The target is L-threonylcarbamoyladenylate synthase from Desulfobulbales, or possibly one domain of it. The site is a patch of helices and neighbouring loops, and the binder is a nanobody.

Target sequence: MLCSASDPAALSEAAQLLRKGGLVAFPTETYYGLGVDPFNAEALQRLFSVKQRQPDKPVLVLVAEQGQVVQLAAEVPAVFSRLMTSFWPGPLTLVFPGRPTLPPLLTGGTGNIGIRQSPHPLASQLLHSFGGPITATSANRSGAPPATTAAEIQESLALKLI

Starting nanobody: QVQLQESGGGLVQAGGSLRLSCAVSGSILSIVIIDWYRQAPGKQRELVASLLGSGRTNYADSVKGRFTITRDNAKNTVYLQMNSLKPEDTAVYYCHAIRLLGKKGVTVEKYWGQGTQVTVSS

Co-folded model of the target and the binder:
């Protein structure tokens, strides 16, 4: 599912797809991100298969609101709380100890989770429509250049999406 | 402040069922997570089940398919339904709550109940 900034129905459709364990491509402040529900182990397995991604790499997770961090992180150190106040929303990714019930693919087996509150308006709208955190990995096969347009994403991933 | 009161523990034979209750009182509107932990003798306390404010539930692998966390908002009570109990489930079970203060910089308060004993005999 490709998400367009100008279509509110597409945002609602993308959020419903995420709730069903589907994959959604969406723009971020740098490149298109590929997202799934981070708590859905089957969706994570599909994400890794589509990207041909090695399972030992943690996946970045975006949050709509800073308080959603506690759904993912086991602890919020005081210094991280201050960094979140000063720099979020923004491009700063913080690496937290993950809650023990997170799917192992999400943490890459490291026990840690990278989290960011993205300043991109469409990413924020999608996160709010979904009502929870969403993964954000680049929308390309591992080792290929990151996609910057919806057409590049559909062309690249359509060869491997089945 | 938040107060948590567990009940429903007891002795049960393997294969049996129990339902634990956690009554929640105090400043409940800012609670964003209710958890169940357990601690077996000689072991560290472990997270068993979580209920997020969104309604989403998460479980430790050792209890998936056997335990279910639910809530009754009218009674401000969270339940842990425990089915197909095994001697390995013997532990003190604790209710735990995470309360958020403020929207930026995430200040967290954590609250614990006093625990309720579950004993599963073989």
């Amino acid at each position: 599912m490709l998400c367009s900034a100008s279509d509110p129905a597409a945002l609602s459709e993308a959020a419903q797809l995420l709730r069903k364990g589907g994959l959604v491509a969406f723009p971020t402040e740098t490149y298109y991100g590929l997202g799934v529900d981070p708590f859905n182990a089957e969706a994570l397995q599909r994400l890794f298969s589509v990207k041909q991604r090695q399972p030992d790499k943690p996946v970045l997770v975006l949050v709509a609101e800073q308080g959603q961090v506690v759904q993912l992180a086991a602890e919020v150190p005081a210094v991280f709380s201050r960094l979140m106040t000063s720099f979020w929303p923004g491009p700063l990714t913080l690496v937290f100890p993950g809650r023990p019930t997170l799917p192992p693919l999400l943490t890459g087996g490291t026990g840690n989770i990278g989290i960011r509150q993205s300043p991109h308006p469409l990413a924020s709208q999608l996160l709010h429509s979904f009502g929870g955190p969403i993964t954000a990995t680049s929308a390309n096969r591992s080792g290929a250049p990151p996609a910057t347009t919806a057409a590049e994403i559909q062309e690249s991933l359509a060869l491997k999406l089945i | 402040q938040v107060q948590l009161q567990e009940s429903g523990g007891g002795l049960v034979q393997a294969g049996g069922s129990l339902r634990l209750s956690c009554a929640v009182s105090g400043s409940i509107l800012s609670i964003v997570i209710i958890d169940w932990y357990r601690q077996a003798p000689g072991k560290q306390r472990e997270l068993v089940a979580s209920l997020l404010g969104s309604g989403r539930t998460n479980y430790a692998d050792s209890v998936k398919g056997r335990f279910t966390i639910t809530r009754d908002n009218a009674k401000n009570t969270v339940y842990l339904q425990m089915n197909s109990l095994k001697p390995e489930d013997t532990a003190v079970y604790y209710c735990h709550a995470i309360r958020l203060l403020g929207k930026k910089g995430v200040t967290v308060e954590k609250y614990w109940g006093q625990g309720t004993q579950v004993t599963v005999s073989s």

Residues are numbered sequentially along each chain, without an antibody numbering scheme. All structures and binding outcomes here are predicted by computation, and none has been measured.

At the start, the nanobody's Asp35 and Arg56 form salt bridges with the target's Arg99 and Asp37, respectively. Its CDR3 loop lies against target helices that include Gln66 and Met84.

## Positions 52, 100 and 106

What does L52V+L100H+V106I do to the starting design? This variant is predicted to bind better, and all three mutations carry forward.

In CDR3, Ile106 keeps valine's contacts with the target's Gln66 and Met84, reaches Gly67 and Val76, and adds a backbone hydrogen bond to Ser81. Nearby, the binder's Lys104 gains contacts with target Thr85 and Trp88. Val52 in CDR2 still meets target Gln71, while His100 in CDR3 keeps Gly67 but loses Val70. Isoleucine's extra carbon may improve the fit, although no single mutation can be credited.

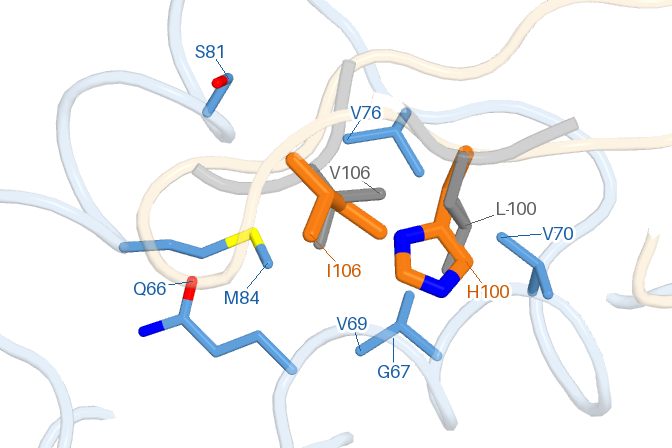
V106I and L100H near target Gln66, Gly67, Val76 and Met84, with old side chains gray, new ones orange and target residues blue. These views use one predicted model apiece and draw its polar contacts as dashes; the description keeps to bonds found in a majority of the models.

## Positions 33, 35 and 106

How does I33T+D35K+I106A compare with the best design so far? It is predicted to bind far worse, and cannot be placed reliably on the target.

In CDR1, Ile33 had rested against the target's Val70 and Arg99, and Asp35 had paired with that arginine. Lysine would put like charges together, while alanine removes most of Ile106's packing surface. Either could contribute.

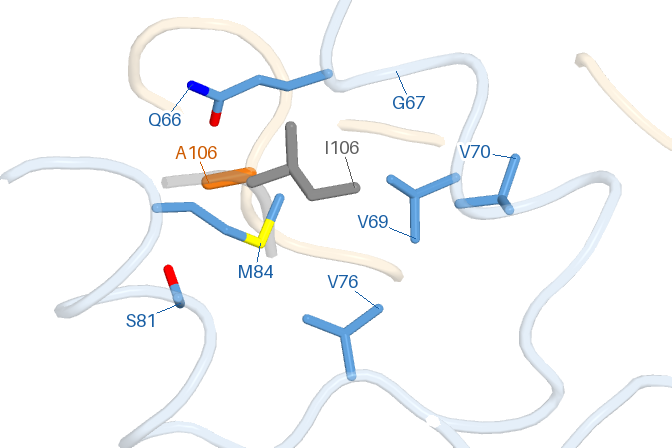
I106A laid onto the earlier design's pose, near target Gln66, Val76 and Met84.

## Glycine at 58

What happens when N58G removes a CDR2 side chain? Predicted binding gets worse.

Asn58 lies against the target's Thr101, which glycine hardly reaches. Contacts shift elsewhere too: the binder's Lys104 loses target Thr85 and Trp88, though Val52, Arg56 and Ile106 gain packing. A side chain at 58 may help set how the whole nanobody sits.

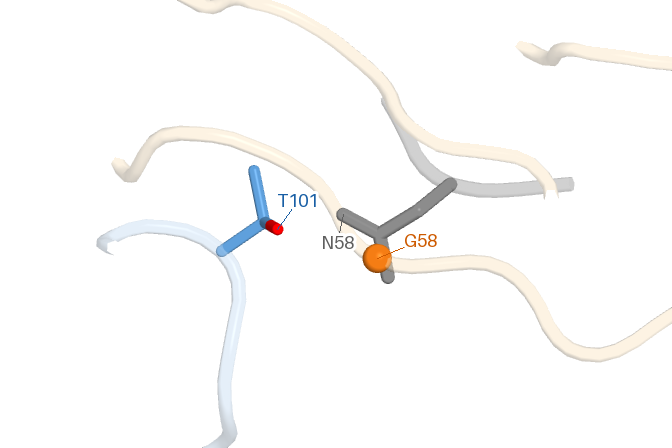
N58G beside target Thr101.

## Positions 33, 56 and 106

Where does I33D+R56M+I106Q lead? The variant is predicted to bind far worse, with no dependable bound arrangement.

Methionine cannot keep Arg56's salt bridge to the target's Asp37. The other mutations put polar groups where isoleucines had met greasy target residues such as Val70 and Met84. These are plausible costs, but their shares are unknown.

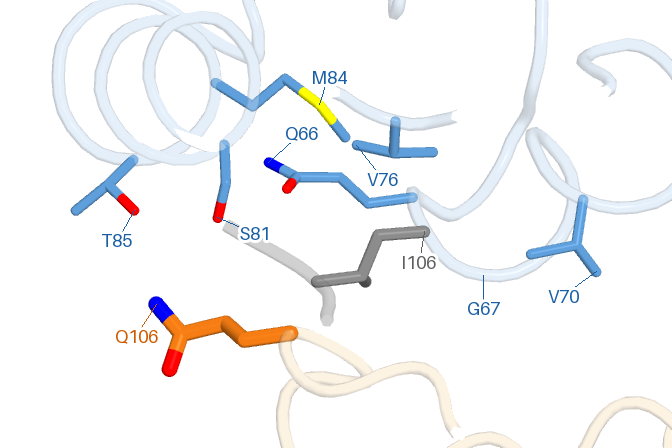
I106Q overlaid on the earlier design's pose, with target Gln66, Val76 and Met84.

## Positions 58, 105 and 106

What about N58Q+G105L+I106T? It is predicted to bind far worse, and its position on the target is uncertain.

The backbone of Gly105 in CDR3 had hydrogen-bonded to the target's Gln66, Ser81 and Thr85. Leucine may obstruct that close approach, and threonine offers less nonpolar surface than Ile106. The effect of Gln58 cannot be separated from theirs.

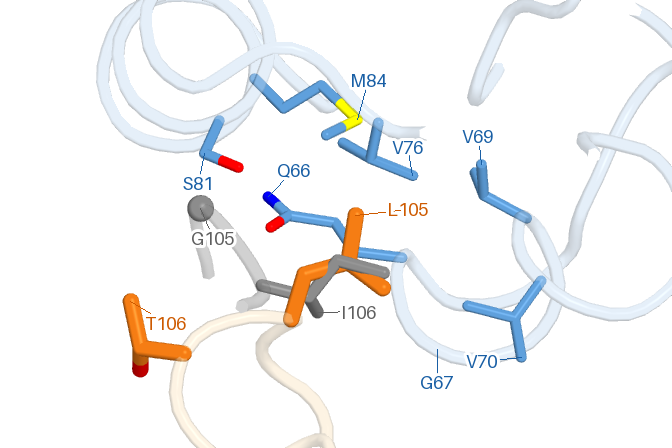
I106T and G105L near target Gln66, Ser81 and Met84.

## Positions 58, 104 and 105

How does the design respond to N58Y+K104A+G105S? The prediction is far worse binding.

Tyr58 maintains contact with the target's Thr101, but CDR3 loosens. Ala104 and Ser105 only graze the target, losing their predecessors' hydrogen bonds, and Ile106 loses its bond to target Ser81. His100 gains one to the backbone of target Gly67. The pattern suggests that the trouble lies in CDR3.

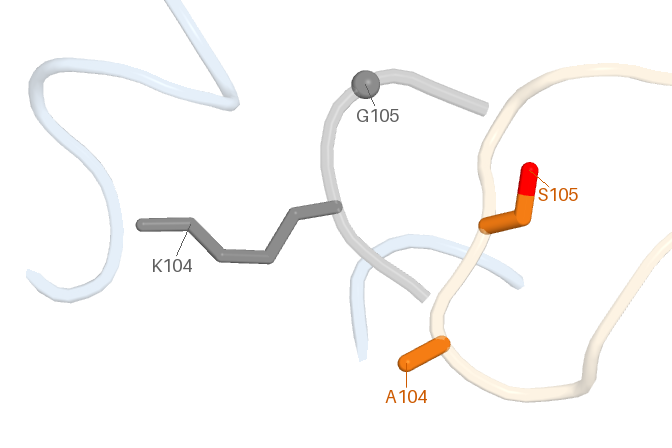
K104A and G105S, with the old binder laid onto the new pose and no target residue near enough to draw.

## Tyrosine at 104

What does K104Y do alone? It is predicted to bind far worse, yielding no trustworthy complex.

Lys104 had leaned on the target's Thr85 and hydrogen-bonded to the backbones of Thr85 and Trp88. A broad, rigid ring may not fit where the slender lysine does.

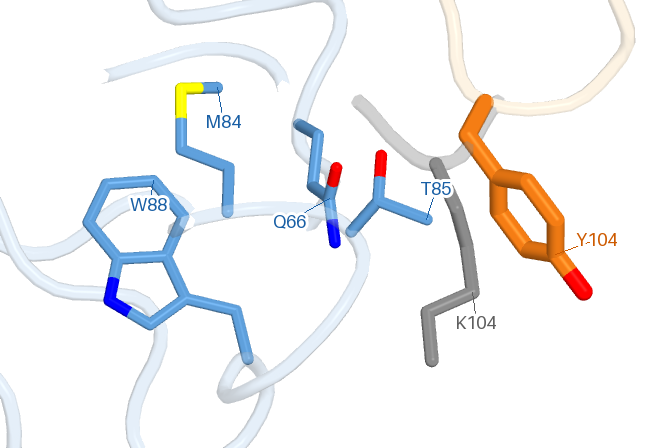
K104Y beside target Gln66, Met84, Thr85 and Trp88.

## Positions 100, 104 and 105

How does H100L+K104R+G105T fare? This combination is predicted to bind far worse, and no clear placement emerges.

Leu100 restores the starting residue near the target's Gly67, and Arg104 preserves a positive charge. Threonine's branched side chain could disturb the backbone bonds of Gly105, though arginine's larger tip may also matter.

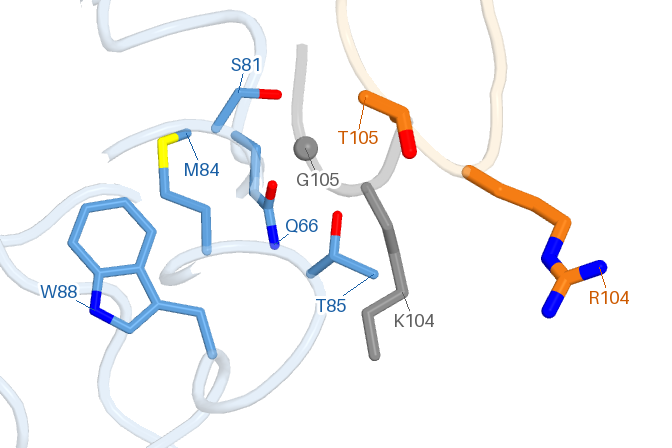
K104R and G105T laid onto the earlier design's pose, near target Ser81, Thr85 and Trp88.

## Histidine at 58

What follows from N58H? The variant is predicted to bind better and becomes the best design so far.

Histidine sits against the target's Thr101, as asparagine did, while the binder's Lys110 loses its salt bridge to target Glu75. The ring may fit the loop more snugly, but the contacts do not explain the gain.

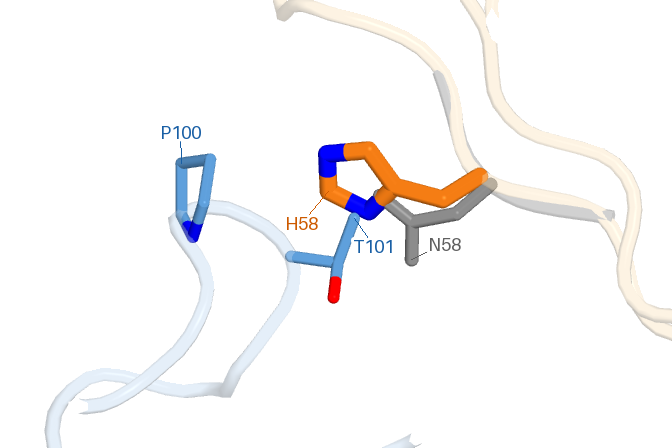
N58H beside target Pro100 and Thr101.

## Leucine at 106

What happens when I106L moves a side-chain branch? The design is predicted to bind worse.

Leucine retains the target's Gln66, Val76, Ser81 and Met84, and trades Gly67 for Val69. However, the binder's Gly105 loses its bonds to Gln66 and Ser81, and Lys104 comes off target Thr85. Since the two side chains are equal in size, shape probably matters for seating the loop.

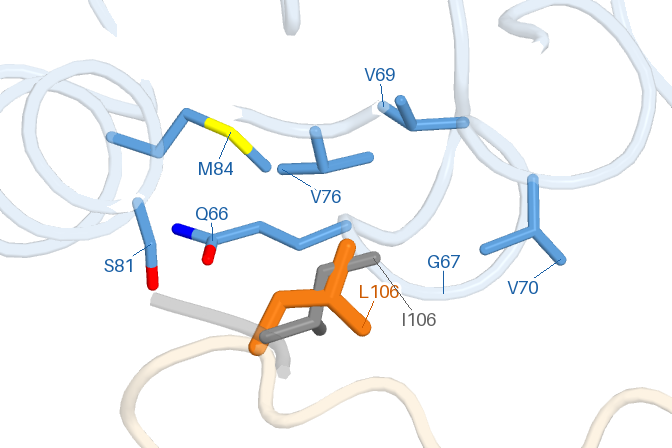
I106L among target Gln66, Val69, Val76 and Met84.

## Valine at 104

And K104V? It is predicted to bind about as well as the best design so far, which keeps its lysine.

In this background, Lys104 simply rests against the target's Thr85, and valine does likewise. Elsewhere, Lys110 regains target Glu75 and Ile106 loses target Val76. A positive charge at 104 therefore appears dispensable.

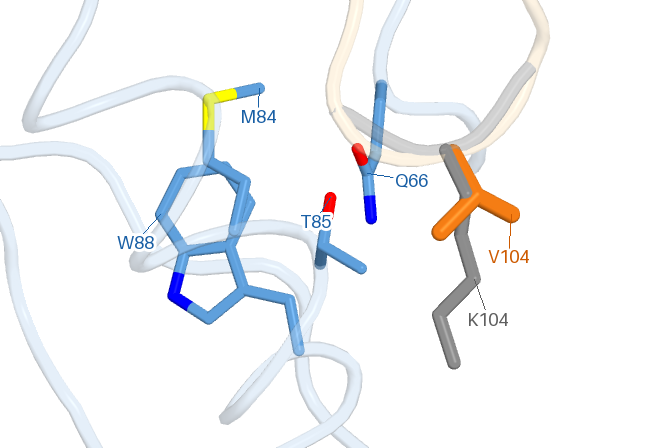
K104V near target Met84, Thr85 and Trp88.

## Asparagine at 105

What is the effect of G105N? Binding is predicted to be worse.

Glycine's backbone bonds to the target's Gln66 and Ser81 give way to a bond with Thr85, and neighbouring Ile106 loses target Gly67 and Val76. This single mutation supports the idea that glycine's small size or flexibility lets the loop lie close to the helices.

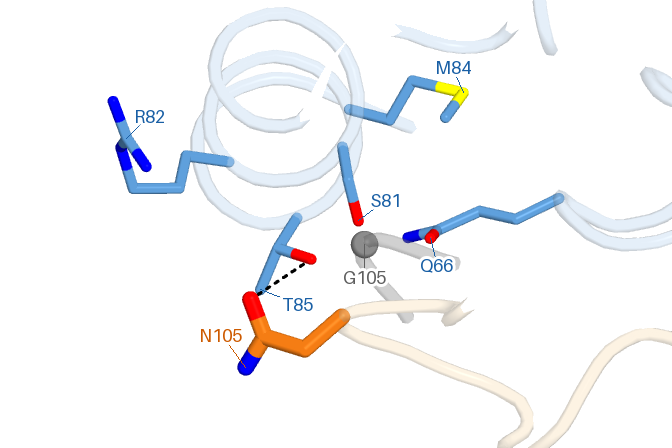
G105N near target Gln66, Ser81 and Thr85.

## Tryptophan at 100

How does H100W turn out? It is predicted to bind far worse, without settling into a convincing pose.

In the best design so far, His100 lies against the target's Gly67 and Val70. Leucine also fits there in other modelled complexes, so tryptophan's double ring is probably too bulky for this helix face.

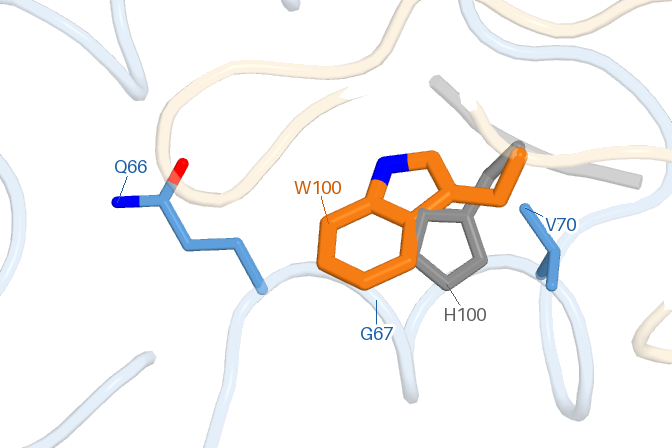
H100W beside target Gln66, Gly67 and Val70.

## Positions 50, 52 and 103

What comes of S50N+V52P+K103N? The variant is predicted to bind far worse, and its contacts cannot be assigned reliably.

Ser50 and Lys103 had only brushed the target, while Val52 met its Gln71. Proline restricts the backbone and might distort CDR2, but the old contacts say little about the cause.

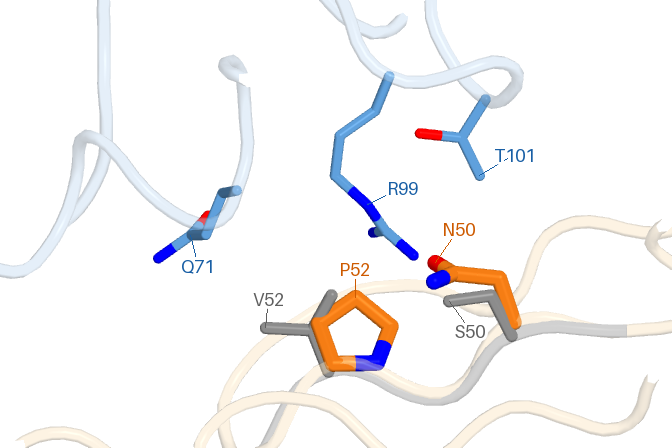
S50N and V52P overlaid on the earlier design's pose, near target Gln71, Arg99 and Thr101.

## Positions 100, 104 and 106

What does H100L+K104G+I106V change? It is predicted to bind far worse.

Leu100 keeps histidine's contacts, but Gly104 gives up the target's Thr85, and Val106 retains only Gln66 and Met84. Between those two binder residues, Gly105 loses its bonds to target Gln66 and Ser81. Shrinking both of its neighbours may leave it poorly supported.

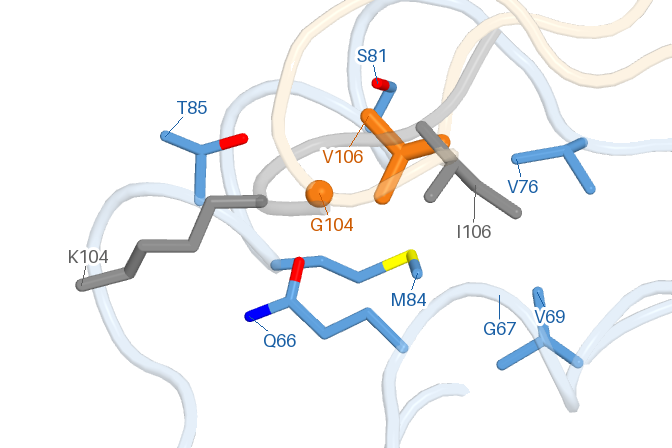
I106V and K104G near target Gln66, Val76, Met84 and Thr85.

## What this target wants

The best design overall carries L52V+N58H+L100H+V106I. It is predicted to bind far better than the starting nanobody, with moderate confidence in the modelled interface.

Final nanobody: QVQLQESGGGLVQAGGSLRLSCAVSGSILSIVIIDWYRQAPGKQRELVASLVGSGRTHYADSVKGRFTITRDNAKNTVYLQMNSLKPEDTAVYYCHAIRHLGKKGITVEKYWGQGTQVTVSS

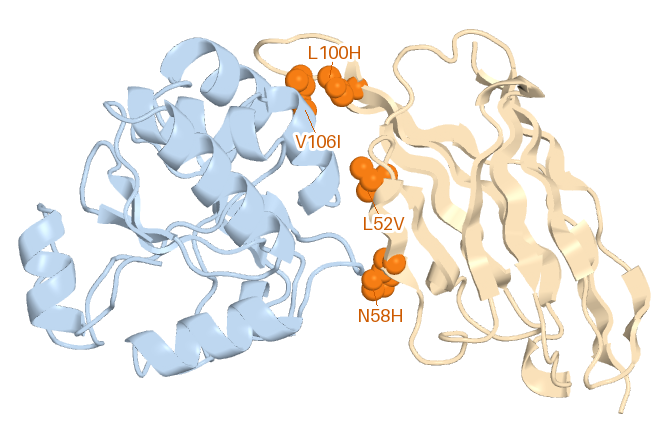
The whole final complex, with the target pale blue, the binder pale orange and the side chains that differ from the start as orange spheres.

The predictions favor a CDR3 that lies closely against the target's helices. That means isoleucine at 106 against target Gln66, Gly67, Val76 and Met84, and glycine at 105 with its backbone bonded to Gln66 and Ser81. Lysine or valine at 104 can cover target Thr85, and a medium-sized residue such as histidine at 100 fits against Gly67 and Val70.

Outside CDR3, they favor histidine at 58 against target Thr101. The best design also keeps nonpolar Ile33 and Val52 against target Val70 and Gln71, and salt bridges from Asp35 and Arg56 to target Arg99 and Asp37, although none of these binder positions is tested alone.

The predictions argue against large aromatic residues at 100 or 104, adding a side chain at 105, removing the one at 58, and exchanging Ile106 even for leucine.